Mutating a nanobody against 7,8-dihydroneopterin aldolase

The target is 7,8-dihydroneopterin aldolase from Gloeobacterales: MADCIRVRGITAYGHSGVFAEERQLGQRFIVDLDLQMDLKEASTSDNLDDTLDYAAAIALVRSIVEQEQFALIEAMAERIACRLRQLDKRLSAVRVEVHKPQPPLAGFTGTVAVEVWR

The starting nanobody, numbered sequentially along its chain, is: QWQLVESGGGLVQAGGSLRLSCTASGFTDDIAKVGWYRQTAGNEREWVAFIDDEGFIAYADSVKGRFTISRDNAKNTVYLQMNSLKPEDTAVYYCAAAEELNRVKLHWGQGTPVTVSS

This is the structural model for those sequences.
Amino acid sequence: MADCIRVRGITAYGHSGVFAEERQLGQRFIVDLDLQMDLKEASTSDNLDDTLDYAAAIALVRSIVEQEQFALIEAMAERIACRLRQLDKRLSAVRVEVHKPQPPLAGFTGTVAVEVWR
Amino acid sequence: QWQLVESGGGLVQAGGSLRLSCTASGFTDDIAKVGWYRQTAGNEREWVAFIDDEGFIAYADSVKGRFTISRDNAKNTVYLQMNSLKPEDTAVYYCAAAEELNRVKLHWGQGTPVTVSS
């Protein structure tokens, strides 16, 4: 069982999507993270340098959603996971869930999400 | 059948204010997402502001702090309050909307011109 930093509800506005209407109108995306790393050192030292800077992680995710364009949320999730692993090499695994709360599907009022582990 | 009607455009001096309205009628479903766009001669339409039916709001960097989007569900109307207007804000302003149950189809208004004189 591994220690984990959980970040929920990272909300950003982006224009990613397959349909031209998605790219023109844009939509809200929600990103959840599970960032696995050993937290024992930080929990003992009480030193910020010994843990992941989750403020930086949140800003990184928001910048990717807002400033880059993807056709598929699978690709967005992959990019986020890749950049997070580069942000802190101490991560043993990263879960990234990208959520479209209002996907542009006729007759569908639910949500769509993709989850990746890297 | 359905209509999106923009109003409130006009001529205003730099530093002034205008409030644009986008009123929806004839739709068989609730409006889920509304965006404001603007277009100058020779350029592509530029996204300005976004509001969804869950209260999420986003603005383009060029208008943050000066423009405010809001909605009045009782009147089926979305507003764009434009303060501290600059000559660079001169454009034709369009609203675009997606219905909740037919989010794939994007509906556009005919546009309302705004001219900001120096």

All structures and binding changes here are a computational model's predictions, and none is measured.

The first candidate is E54G, in the binder's CDR2, where E54 forms a salt bridge with target R28. Predicted binding stays about level. The glycine hardly reaches R28, while binder F50 picks up a contact with target Q27. The salt bridge seems dispensable, perhaps because binder D52 also pairs with R28. The starting sequence remains the working design.

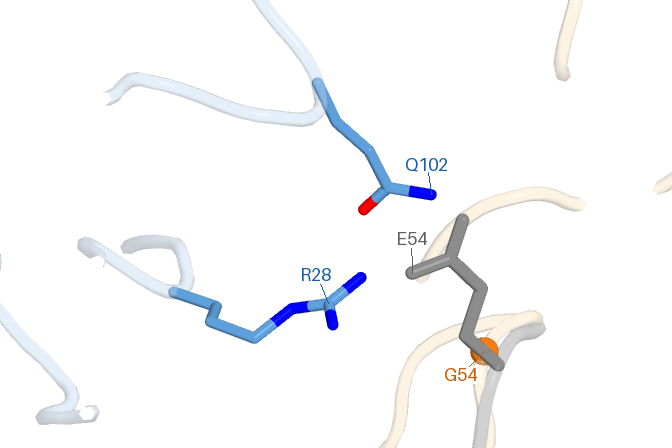
E54G beside target R28 and Q102, with the old side chain in gray, the new one in orange and target residues in blue. Throughout, dashed lines are the polar contacts of just the one model drawn; some don't hold up in repeat predictions, and the text doesn't count them.

F56V changes a CDR2 ring that lies against target T11, A12, Y13 and R28. In silico, affinity declines relative to the working design. The model cannot place this variant reliably, but a valine is probably too short to cover the strand surface that the ring spans. F56 stays.

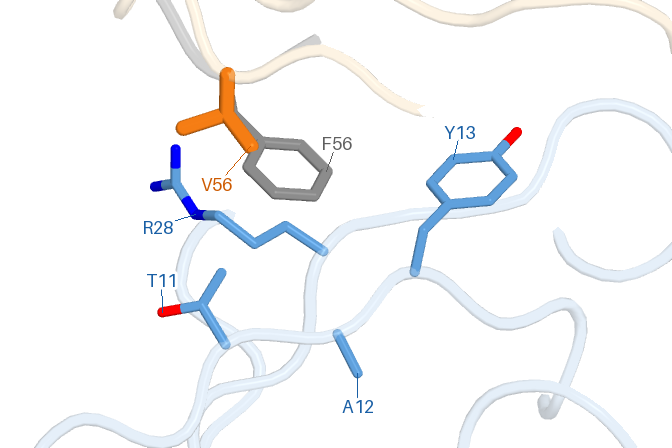
F56V with target T11, A12, Y13 and R28.

K33H/A58Y/V104Q alters all three CDRs. Binder K33 touches target L25 and Q102 and hydrogen bonds to the Q102 backbone, binder A58 meets target Y13, and binder V104 rests on target P104, L105 and A106. Scoring places the candidate's predicted binding far below the working design's. No dependable structure emerges, and the loss cannot be assigned to any one mutation. None is kept.

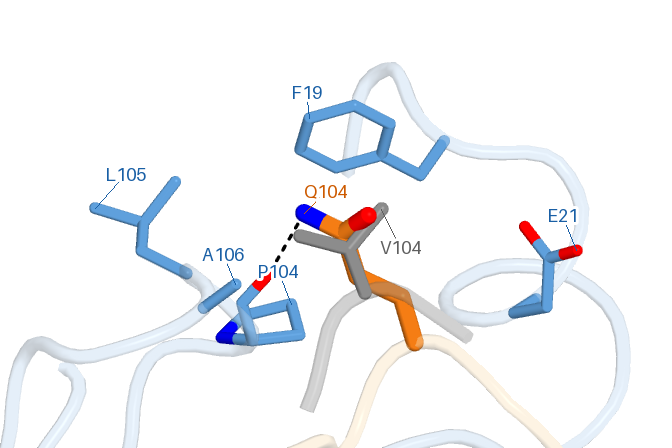
V104Q with target E21, P104, L105 and A106.

A98V sits in CDR3, where the alanine only grazes target L25. Carrying it, the binder is expected to attach more firmly. V98 now makes real contact with L25, and the likely gain is that its extra methyl groups bury more of this hydrophobic helix residue. A98V joins the working design.

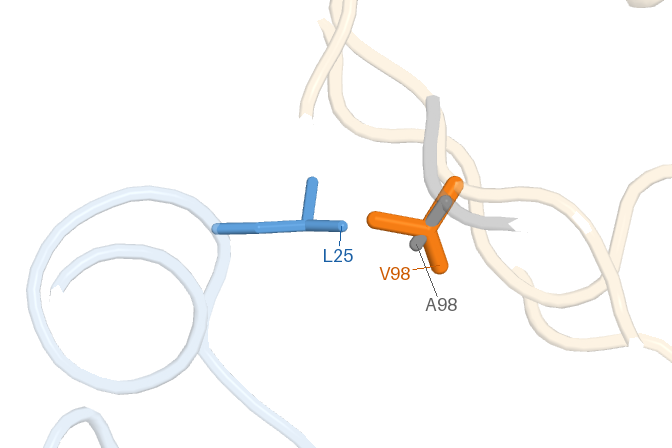
A98V beside target L25.

L106F replaces a CDR3 leucine that lies along target E21, Q24 and L25. Predicted binding drops. The phenylalanine keeps E21 and Q24 but loses L25, and hydrogen bonds gained from binder L101 to target G107 and from binder W108 to target Q24 do not compensate. A flat ring may fit this helix less well than a branched aliphatic chain, so L106 stays.

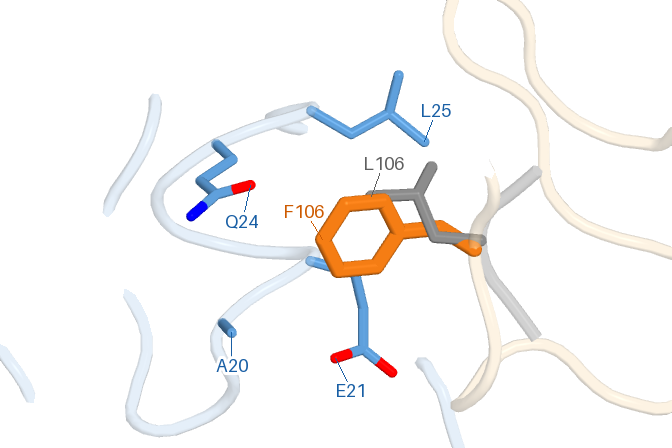
L106F with target A20, E21, Q24 and L25.

D53F changes a CDR2 aspartate that hydrogen bonds to target Q102. Computed affinity is about on par with the working design. The ring leans on Q102, as binder D52 now does too, while binder F56 loses target A12. Added packing may roughly offset what is lost. The mutation is not carried forward.

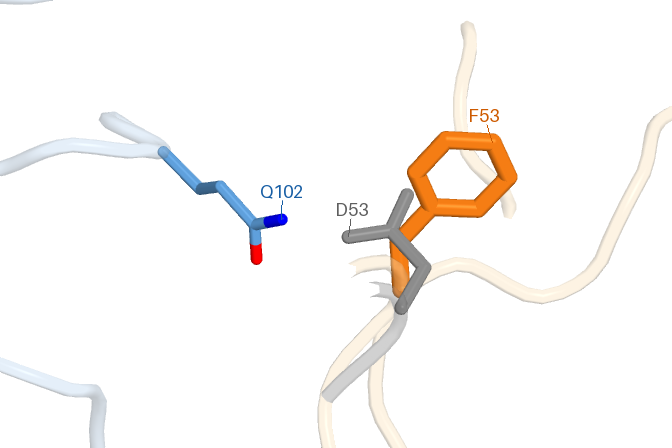
D53F beside target Q102.

F56E puts an acid in place of the ring covering target T11, A12, Y13 and R28. The model ranks its binding far below the working design's and offers no trustworthy pose. Glutamate could in principle pair with R28, but it fares worse than valine did. This suggests that the patch needs broad nonpolar cover and penalizes a buried charge. F56 is retained.

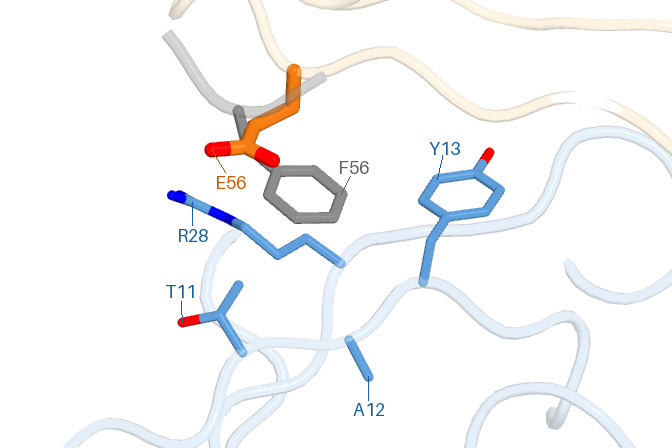
F56E with target T11, A12, Y13 and R28.

K33F/R103F/V104Y introduces three aromatics. Binder K33 contacts target L25 and Q102, binder R103 contacts target Q102 and P104, and binder V104 lies on the target loop from P104 to A106. With these mutations, the binder is predicted to attach much less firmly. Its placement is uncertain, so crowding at the loop is only a guess and no single ring can be blamed. The working design is unchanged.

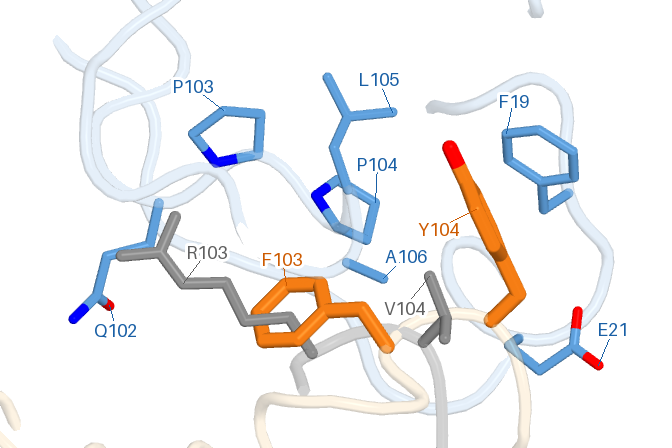
R103F and V104Y with target F19, E21 and the loop from Q102 to A106.

In I31L/F50Y/R103A, binder I31 in CDR1 has no consistent target contact, F50 in CDR2 lies against target Y13 and L25, and R103 in CDR3 touches target Q102 and P104. Predicted binding rises. L31 still has no regular partner, Y50 keeps the old ring's contacts, and A103 keeps only P104, while binder Y37 loses its packing against target L25. These contacts do not explain the gain, and no one mutation can take the credit. All three enter the working design.

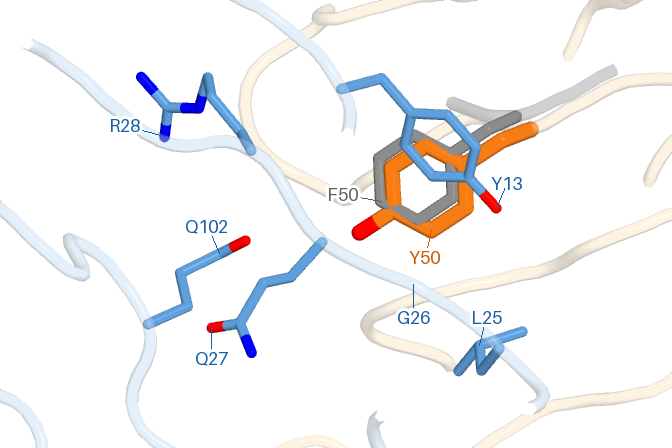
F50Y with target Y13, L25, G26, Q27, R28 and Q102.

G35L/Y50L/V104A changes a CDR1 glycine that brushes target L25, the tyrosine spanning target Y13 and L25, and a CDR3 valine that at this stage touches target P104. In silico, affinity falls steeply relative to the working design. The model settles on no clear binding mode, and this candidate alone cannot separate added bulk at position 35 from lost surface at 50 and 104. It is set aside.

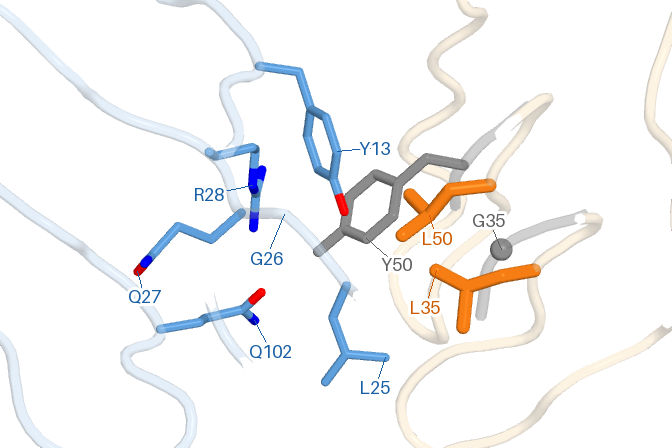
Y50L and G35L with target Y13, L25, Q27 and Q102.

K33G removes the CDR1 lysine that lies against target Q102 and hydrogen bonds to its backbone. Scoring puts its expected binding far below the working design's. The glycine holds no lasting contact and the binder shifts: D52 loses its salt bridge to target R28, D53 its hydrogen bond to target Q102, and F56 its contact with target A12. New contacts from binder Y37 and L101 do not make up for this. The lysine probably helps hold CDR2 in register, although glycine's flexibility could also matter. K33 stays.

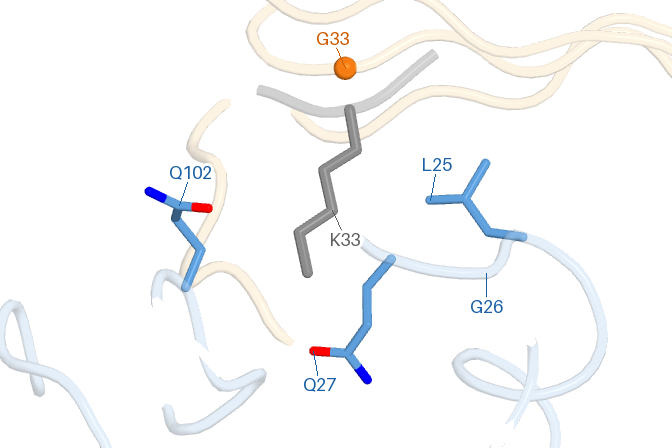
K33G with target L25, G26, Q27 and Q102.

L106Q swaps the leucine along target E21, Q24 and L25 for a polar residue of similar size. The binder is expected to hold on far less firmly. Q106 retains only E21, and binder Y50 also loses target L25. Taken with L106F, this suggests that the position needs both hydrophobicity and something like leucine's shape. The leucine is kept.

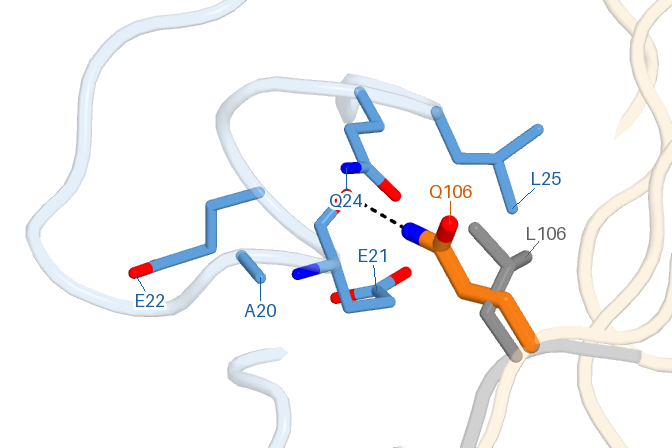
L106Q with target A20, E21, Q24 and L25.

A58I enlarges the CDR2 alanine next to target Y13. Modelled binding drops. The isoleucine still touches Y13, but binder F56 loses target A12, so the extra bulk may nudge that neighboring ring out of its seat. A58 remains.

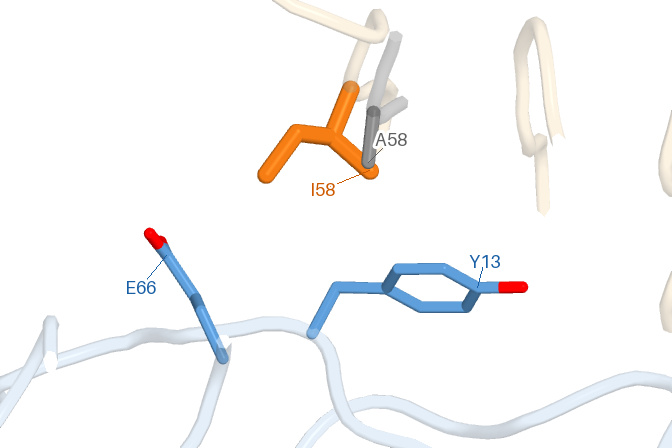
A58I with target Y13 and E66.

Y50N puts a small amide where the tyrosine bridges target Y13 and L25. Computed affinity declines sharply against the working design. N50 reaches only Y13, and binder K33 leaves target Q102 to hydrogen bond with the backbone of target G26. The ring seems both to cover L25 and to help orient the lysine, and it is retained.

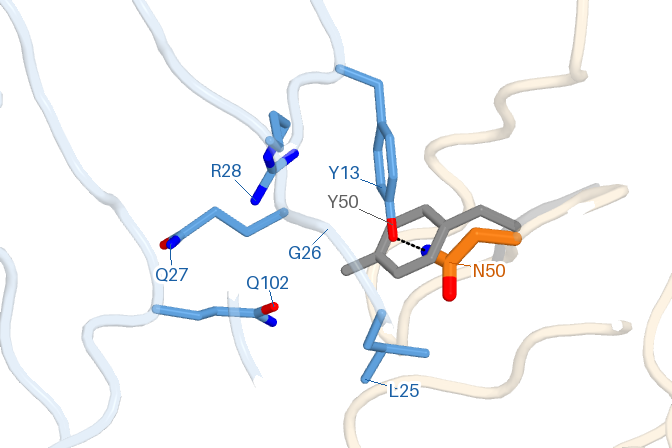
Y50N with target Y13, L25, G26 and Q102.

Y50L, now on its own, places an aliphatic chain at that same contact with target Y13 and L25. Its predicted binding ranks far below the working design's, with no reliable structure to inspect. This mutation could by itself account for the result of G35L/Y50L/V104A. Since phenylalanine and tyrosine both serve here, an aromatic ring appears to matter beyond hydrophobicity alone. Y50 stays.

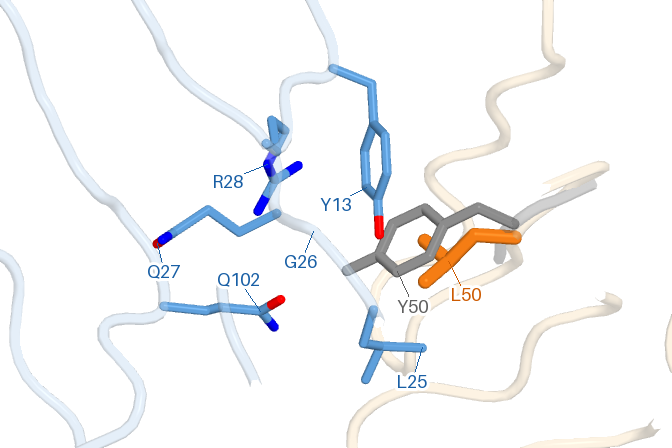
Y50L with target Y13, L25, G26 and Q102.

E54W replaces the glutamate paired with target R28 by a tryptophan. Carrying it, the binder is predicted to attach less firmly. The indole lies against R28 and the salt bridge is gone. Glycine gave up that bridge at little cost, so the penalty more plausibly comes from the bulky ring. E54 is kept.

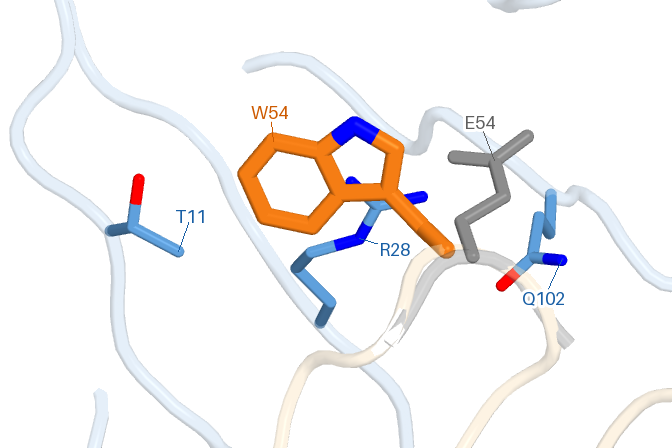
E54W with target T11, R28 and Q102.

A96L lengthens an alanine at the base of CDR3 that only just reaches target L25. Predicted binding rises. L96 sits against target Q24 and L25, and binder E100 gains a backbone hydrogen bond to the backbone of target G107. As with A98V, a larger aliphatic side chain probably fills spare room beside L25. A96L joins the working design.

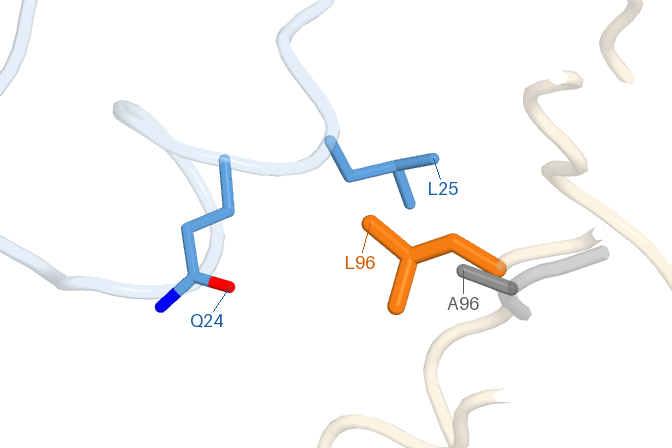
A96L with target Q24 and L25.

The best design overall carries I31L/F50Y/A96L/A98V/R103A. It is predicted to bind far better than the start, with moderate confidence in the modelled interface. Its sequence is: QWQLVESGGGLVQAGGSLRLSCTASGFTDDLAKVGWYRQTAGNEREWVAYIDDEGFIAYADSVKGRFTISRDNAKNTVYLQMNSLKPEDTAVYYCLAVEELNAVKLHWGQGTPVTVSS

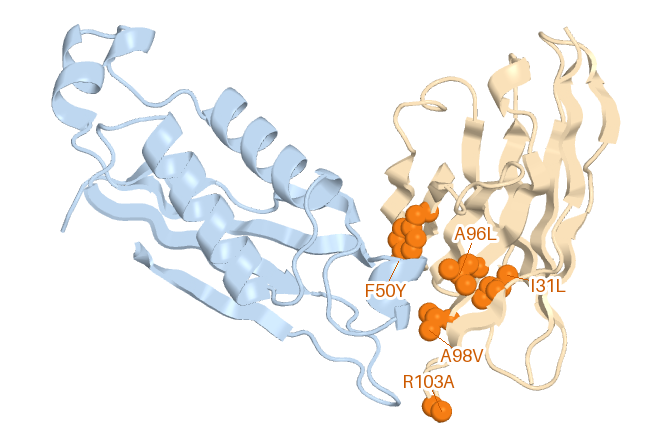
The whole final complex, with the target in pale blue, the binder in pale orange and the side chains that differ from the start as orange spheres.

For this target, the predictions favor close aliphatic packing around the helix bearing E21, Q24 and L25. That means leucine at binder 96 and valine at 98 in preference to alanine, and leucine at 106 in preference to phenylalanine or glutamine. In the final model, L96 and V98 contact target L25, while L106 lies on target A20, E21 and Q24. Around target Y13, the predictions favor aromatic rings at binder 50 and 56, with a small residue at 58. Binder K33 is worth keeping for its hold on the backbone of target Q102.

The binder's framework residues Y37 and W47 hydrogen bond to the target but are untested, and binder V104 on the target loop changes only in combinations, so the needs of these positions remain open. There is more apparent freedom at binder 53, which tolerates phenylalanine, and at 54, which tolerates glycine. The predictions argue against replacing either CDR2 ring with a nonaromatic residue, removing the lysine at 33, making 106 polar, or adding bulk at 54 or 58.